Designing a minibinder against deazaflavin-dependent nitroreductase

The starting design is a 76-residue minibinder that lays two helices against a largely helical face of its target, a deazaflavin-dependent nitroreductase from the Terrabacteria group.

Starting design: SEEDARKERMIDEALAYIQSLERRAKRELNAVKAASGGGADDDVDRANILYRLELLSQQRRILEAARAYLRRRRAQ

Target, possibly one domain of the protein: MKRKQLRPPDVRLIKTFYALGLGPLIGRLILLLTTTGRKSGLPRVTALQYEEVDGAIYVGSSKGTRADWFQNLLASPRVTVRVKSRQFSGMAQPVTDPVLIADFLELRLQRHPRMIGMMLKSEGLPAAPSRAELETYAGRLALAIIRP

This is the structural model for those sequences.
């Protein structure tokens, strides 16, 4: 049985939203992250869902540490974020601790219960999982915290 | 204005693209329903497609609102 992976936001479509001046609307959910390609040295733009807490930007990887954007920020932790009406350079802190990632998932559930409940169900979890179920799932994920 | 006309064309193109993605996702959903054995993997497959449709719907609604705004400005 083939398991379907979560599809990331279409970067070309999200770039179009930002080019139209619709960053304040689409940017409530999706930012553009620019990392330095670890092999090419060239900028790589990824569209990511995020949360903001006390000025820090939290982005999660459904592929865990294997996502190219995550590997890129491990090699070059200074990244650029375009979110809403802002663009800034920041330092990315990688996080693989399932406890901290589960805290992030609970925050996402609190802020977007319907959408995140659907996302969790698409990964084989109940829409309202126990904390233990979240920590187990979080073990497959990675998180980056980006501070200006 | 010229810029408003250009923005409306960009919106129309993005909406058409979103519609094509929605049609593909709906075809996938119908295929899962038609082939369903009722197992847990079929529930996960349906949830994946429904999540994609939800994200596309949010994006479509933003573009539709922007288009309505531009059309109202043109009528002034």
């Amino acid at each position: 049985m083939k398991r379907k992976q979560l599809r990331p936001p279409d970067v070309r479509l999200i770039k179009t939203f930002y080019a139209l001046g619709l960053g304040p609307l689409i940017g409530r959910l999706i930012l553009l992250l620019t990392t330095t390609g670890r092999k090419s040295g060239l900028p790589r733009v990824t569209a990511l869902q995020y949360e903001e807490v006390d000025g820090a930007i939290y982005v999660g990887s459904s592929k865990g540490t294997r996502a190219d954007w995550f590997q890129n920020l491990l090699a070059s932790p200074r990244v650029t974020v375009r979110v809403k009406s802002r663009q800034f350079s920041g330092m990315a802190q990688p996080v693989t601790d399932p406890v901290l990632i589960a805290d992030f998932l609970e925050l996402r559930l609190q802020r977007h219960p319907r959408m995140i409940g659907m996302m969790l169900k698409s990964e084989g979890l109940p829409a309202a999982p126990s904390r233990a179920e979240l920590e187990t799932y979080a073990g497959r994920l990675a998180l980056a915290i980006i501070r200006p | 204005s010229e810029e408003d006309a250009r923005k409306e064309r960009m919106i129309d193109e993005a909406l058409a693209y979103i519609q094509s993605l929605e049609r593909r996702a709906k075809r996938e959903l119908n295929a899962v329903k038609a082939a369903s054995g009722g197992g847990a993997d079929d529930d996960v497959d349906r949830a994946n497609i429904l999540y994609r449709l939800e994200l596309l719907s949010q994006q479509r609604r933003i573009l539709e609102a922007a288009r309505a705004y531009l059309r109202r400005r043109r009528a002034q």

Binder helix 1 rests on target D10, L13 and L20. Helix 2 covers hydrophobic patches around target F17 and M118. All structures and binding effects here come from computation rather than experiment. Each candidate makes one swap in the working design, the best binder so far.

1. Problem: Binder A47, in helix 2, rests against target K121 and S122. What does A47->P do? Solution: Predicted affinity decreases. Proline keeps both contacts, so the cost probably lies in its disruption of helical backbone hydrogen bonding.

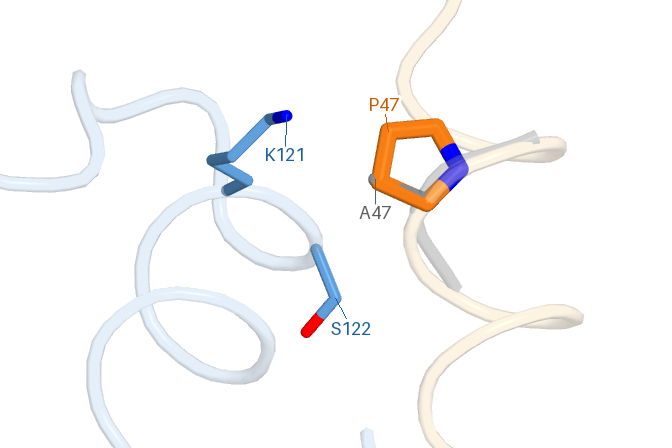
A47->P beside target K121 and S122, with the old side chain gray, the new one orange and target residues blue. These views use one predicted model apiece and draw its polar contacts as dashes; only those that persist from model to model count as bonds in the text.

2. Problem: Binder Q59, in helix 2, lies against target F17. How does Q59->E fare? Solution: The candidate is predicted to bind far worse. The F17 contact remains, and binder Y17 now meets target R12. A charge beside an aromatic, hydrophobic surface is probably costly to strip of water.

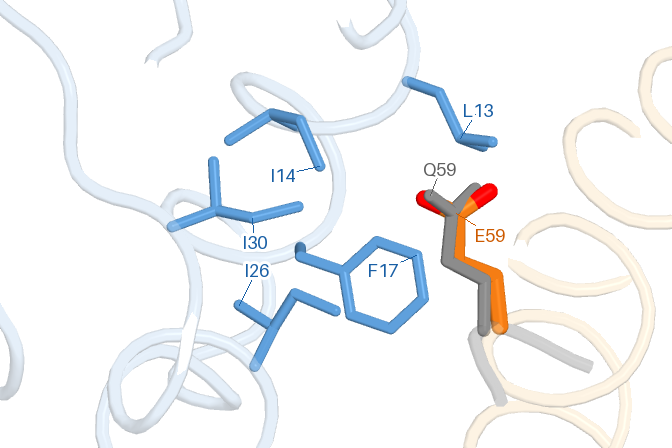
Q59->E with target L13, F17 and I26.

3. Problem: Binder E54, in helix 2, forms a salt bridge with target R114 and touches M118. What follows from E54->Q? Solution: Predicted affinity decreases. Glutamine still touches M118 but gives up the bridge, apparently with nothing in return.

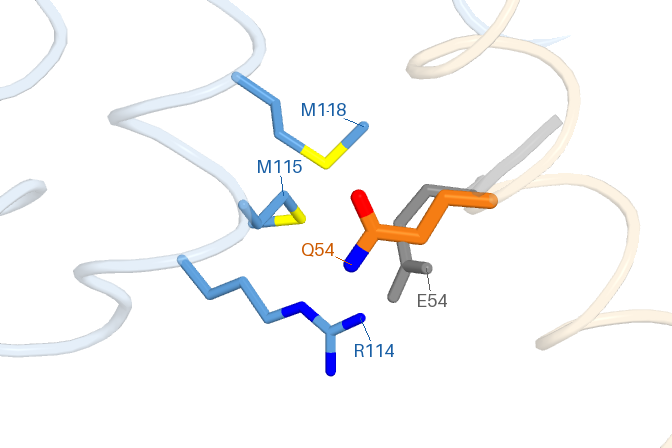
E54->Q with target R114, M115 and M118.

4. Problem: Binder Y51, in helix 2, sits among target L6, M115, M118 and M119 and hydrogen-bonds to Q49. What about Y51->S? Solution: Predicted affinity decreases sharply. The binder cannot be placed reliably, so its new contacts are unknown. Serine is presumably too short to replace the ring.

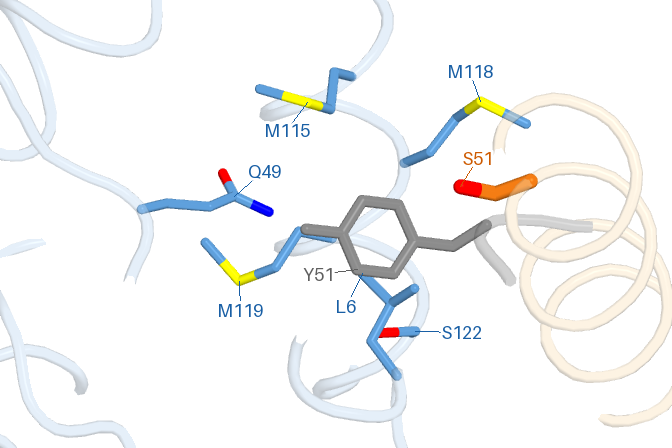
Y51->S with target L6, Q49, M115, M118 and M119.

5. Problem: Binder N48, in helix 2, only grazes target K4, Q5, L6 and S122. How does N48->E compare? Solution: It is predicted to bind worse. Glutamate settles against S122, a contact that does not explain the loss.

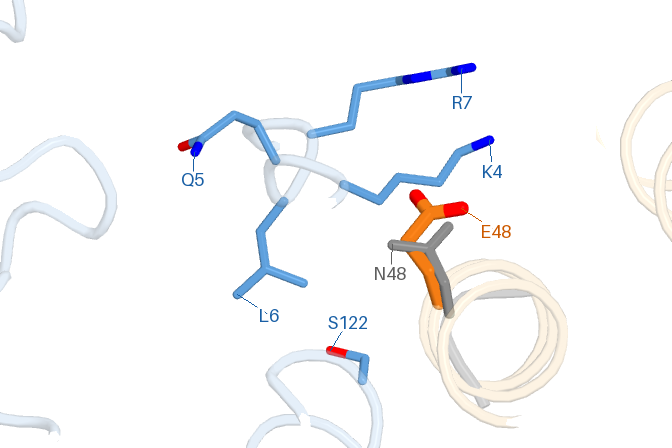
N48->E with target K4, Q5, L6 and S122.

6. Problem: Binder V44, in helix 2, brushes target K121, S122 and G124. What does V44->A do? Solution: Predicted affinity increases, and this becomes the working design. Alanine nestles against S122, while binder R52 loses contact with the similarly charged target R7. A smaller side chain may let the helix seat more comfortably.

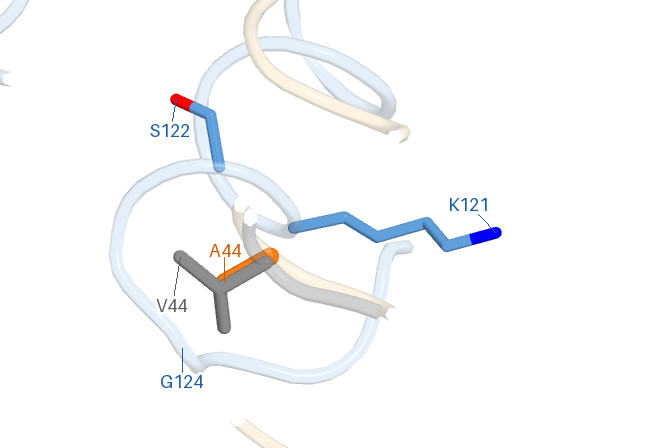
V44->A with target K121, S122 and G124.

7. Problem: With A44 in place, binder Q59 still meets target F17. What does Q59->E do in this setting? Solution: Predicted affinity decreases steeply. Glutamate keeps the F17 contact, and binder R52 returns to target R7. Partial burial of the new charge is again the likely cost.

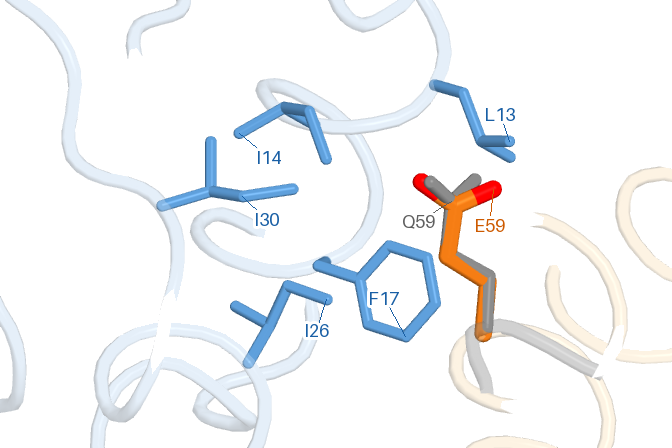
Q59->E with target I14, F17 and I30.

8. Problem: Binder E28, in helix 1, makes a salt bridge with target K4. What comes of E28->G? Solution: The candidate is predicted to bind worse. Glycine holds no lasting contact with the target. The missing bridge probably matters, and glycine may also loosen the helix.

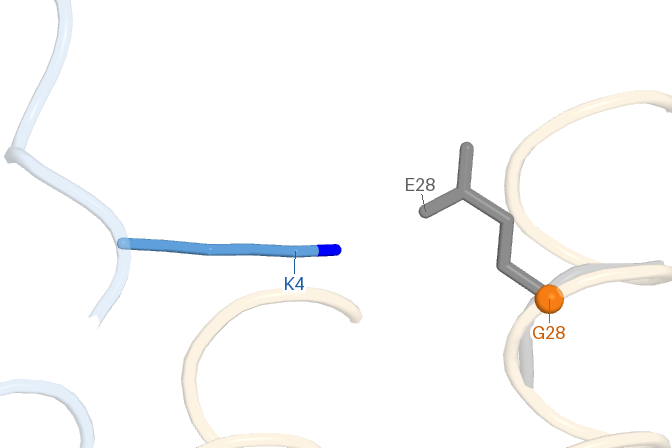
E28->G with target K4.

9. Problem: Binder Y17, in helix 1, touches target D10 and L13 and hydrogen-bonds to D10. How does Y17->L fare? Solution: There is a large decrease in predicted affinity. Leucine meets target R12 instead, and binder R52 touches target R7. The likely loss is tyrosine's combination of a broad ring and a hydroxyl that reaches D10.

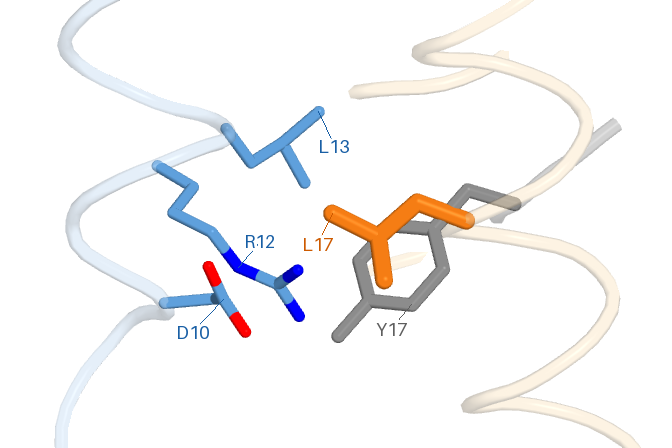
Y17->L with target D10, R12 and L13.

10. Problem: Binder Y51 still contacts target L6, M115, M118 and M119, with its hydrogen bond to Q49. What does Y51->I give? Solution: It is predicted to bind far worse, and no dependable placement emerges. Together with the serine result, this suggests that the site needs tyrosine's reach, ring or hydroxyl, beyond mere hydrophobicity.

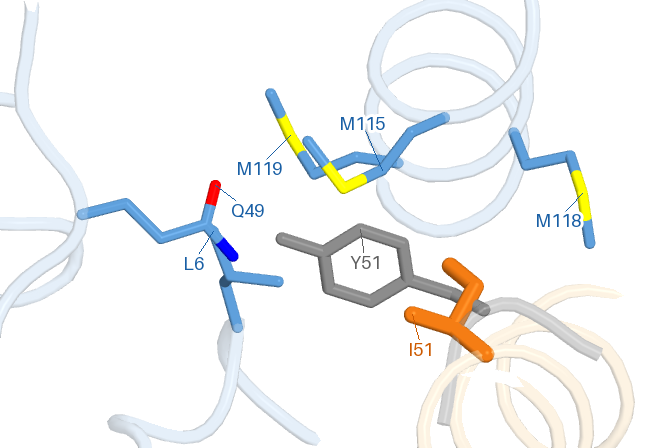
Y51->I with target L6, Q49, M115, M118 and M119.

11. Problem: In the working design, binder E54 touches target M118, with no steady bridge to R114. What follows from E54->M? Solution: The candidate is predicted to bind better, and the swap is kept. Methionine lies across target R114, M115 and M118, and binder L50 gains contact with M118, although binder R52 nears target R7 again. A flexible nonpolar chain probably suits this methionine-rich patch in a way polar glutamine does not.

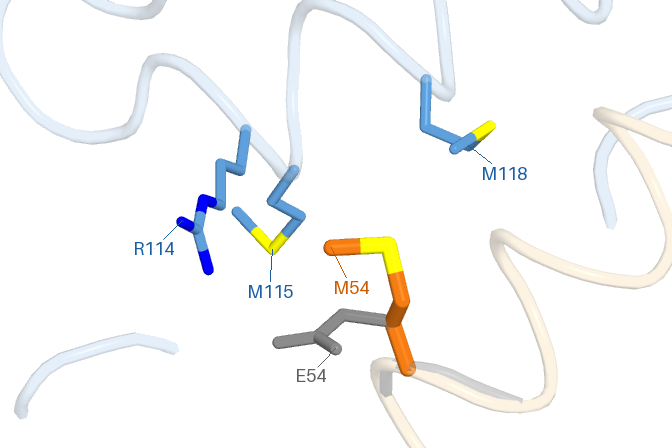
E54->M with target R114, M115 and M118.

12. Problem: The binder now carries A44 and M54, and its Q59 remains on target F17. How does Q59->E compare here? Solution: Predicted affinity decreases greatly. F17 stays in contact, but binder E28 loses its bridge to target K4, and binder L50 leaves target M118. The same outcome across different backgrounds points to the charge itself.

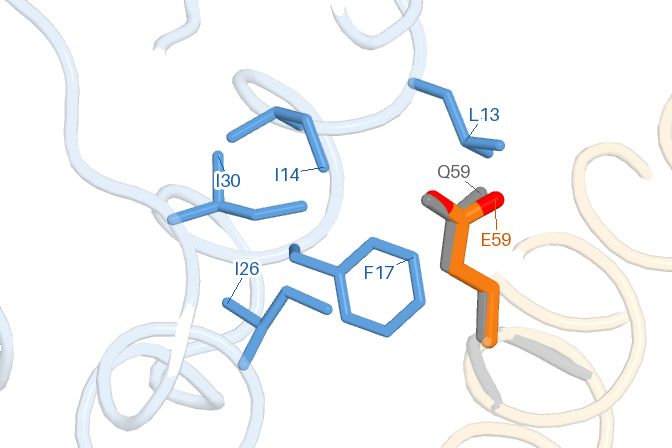
Q59->E with target L13, I14 and F17.

13. Problem: Binder E28 pairs with target K4. What does E28->R do? Solution: This candidate is predicted to bind much worse. Arginine scarcely reaches K4, and binder R52 is no longer near that lysine. Replacing attraction with repulsion plausibly costs more than simply removing it, as glycine does.

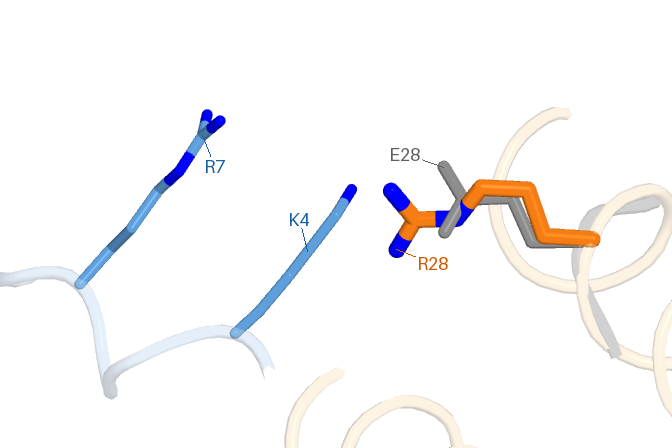
E28->R with target K4 and R7.

14. Problem: Binder A44 rests on target S122. What about A44->L? Solution: Predicted affinity decreases. Leucine touches target R3 instead. Binder D45 meets target K4 and binder N48 hydrogen-bonds to the backbone of target Q5, while binder L50 leaves target M118. The bulk seems to shift the helix, consistent with alanine also outdoing valine.

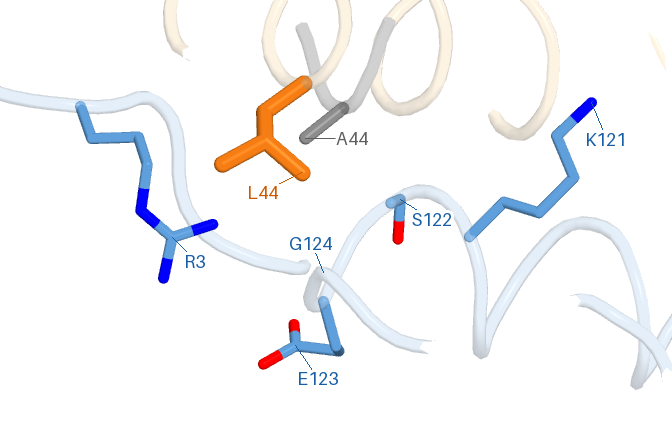
A44->L with target R3, K121 and S122.

15. Problem: Binder L50, in helix 2, leans on target M118. What comes of L50->A? Solution: Predicted affinity is about the same, and the working design keeps leucine. Alanine also touches M118, so the extra carbons apparently add little.

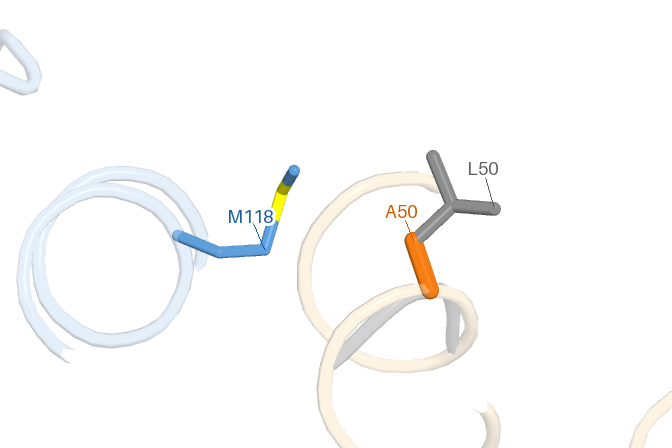
L50->A with target M118.

16. Problem: Starting from that same contact between binder L50 and target M118, how does L50->M fare? Solution: It is predicted to bind about equally well, so leucine stays. Methionine retains the contact, and binder R52 moves away from target R7 without evident benefit. Position 50 appears tolerant.

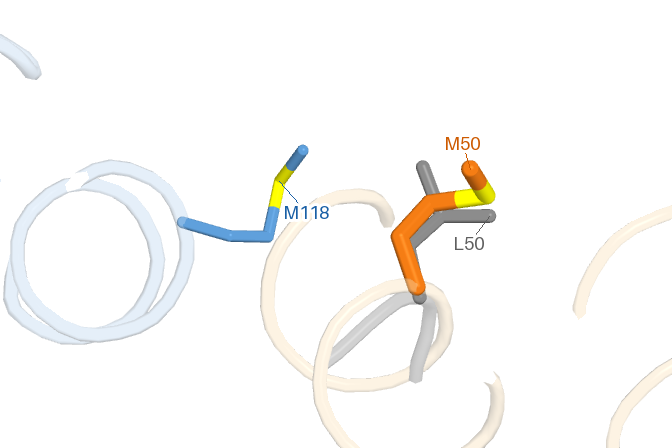
L50->M with target M118.

17. Problem: Binder A14, in helix 1, lightly touches target L13 and T16. What does A14->D give? Solution: Predicted affinity decreases sharply. Yet aspartate presses on both residues, hydrogen-bonds to T16 and forms a salt bridge with target R12. These gains do not explain the result; crowding or the cost of burying a charge may outweigh them.

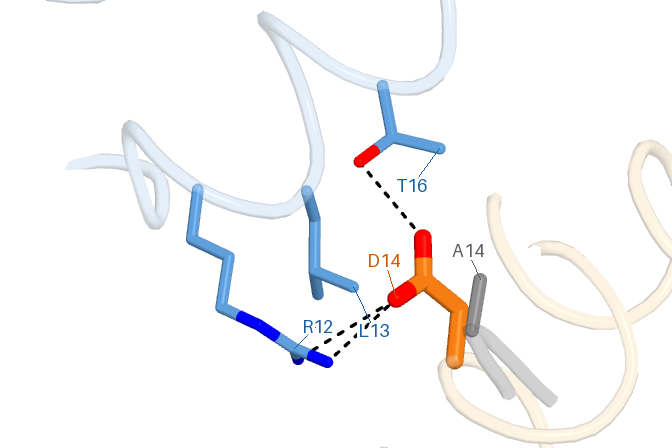
A14->D with target R12, L13 and T16.

18. Problem: Binder Q58, in helix 2, skims target L29 and M115. What follows from Q58->F? Solution: Predicted affinity increases, and the swap joins the working design. Phenylalanine lies against target I26 and L29, probably covering hydrophobic surface that glutamine leaves unused.

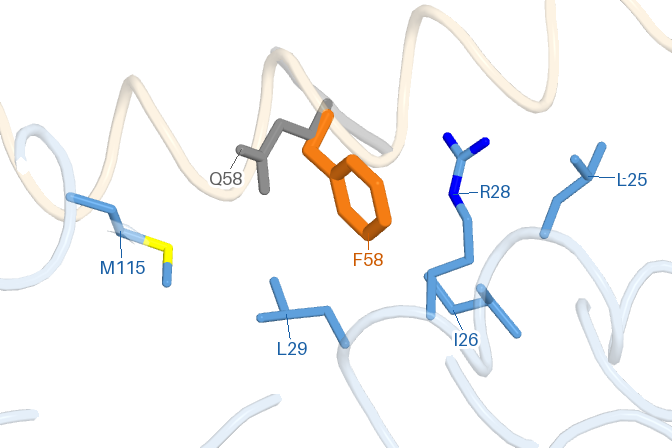
Q58->F with target I26, L29 and M115.

The best design overall carries V44->A + E54->M + Q58->F. It is predicted to bind far better than the start, and its interface is modelled with confidence.

Final design: SEEDARKERMIDEALAYIQSLERRAKRELNAVKAASGGGADDDADRANILYRLMLLSFQRRILEAARAYLRRRRAQ

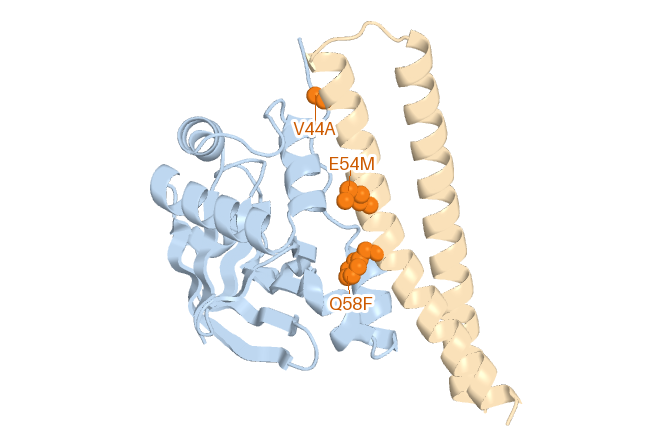
The final complex, with the target pale blue, the binder pale orange and the side chains from V44->A + E54->M + Q58->F as orange spheres.

What does this target want from a binder? The predictions favor tyrosine at binder positions 17 and 51, each combining packing with a hydrogen bond, to target D10 and Q49 respectively. They also favor glutamate at 28 opposite target K4, methionine at 54 against target M115 and M118, and phenylalanine at 58 over target I26 and L29. Binder position 44 does best small, while 50 accepts alanine, leucine or methionine. Binder M10, I11, I18, L55, I62, L63 and A66 supply further nonpolar contact, though no candidate tests them.

The predictions disfavor acidic side chains at binder positions 14 and 59 and, less strongly, 48. They also count against proline at 47, glutamine at 54, and glycine or arginine at 28. Nonpolar side chains that fit the target's surface bring the predicted gains, whereas a new hydrogen bond or salt bridge does not guarantee one.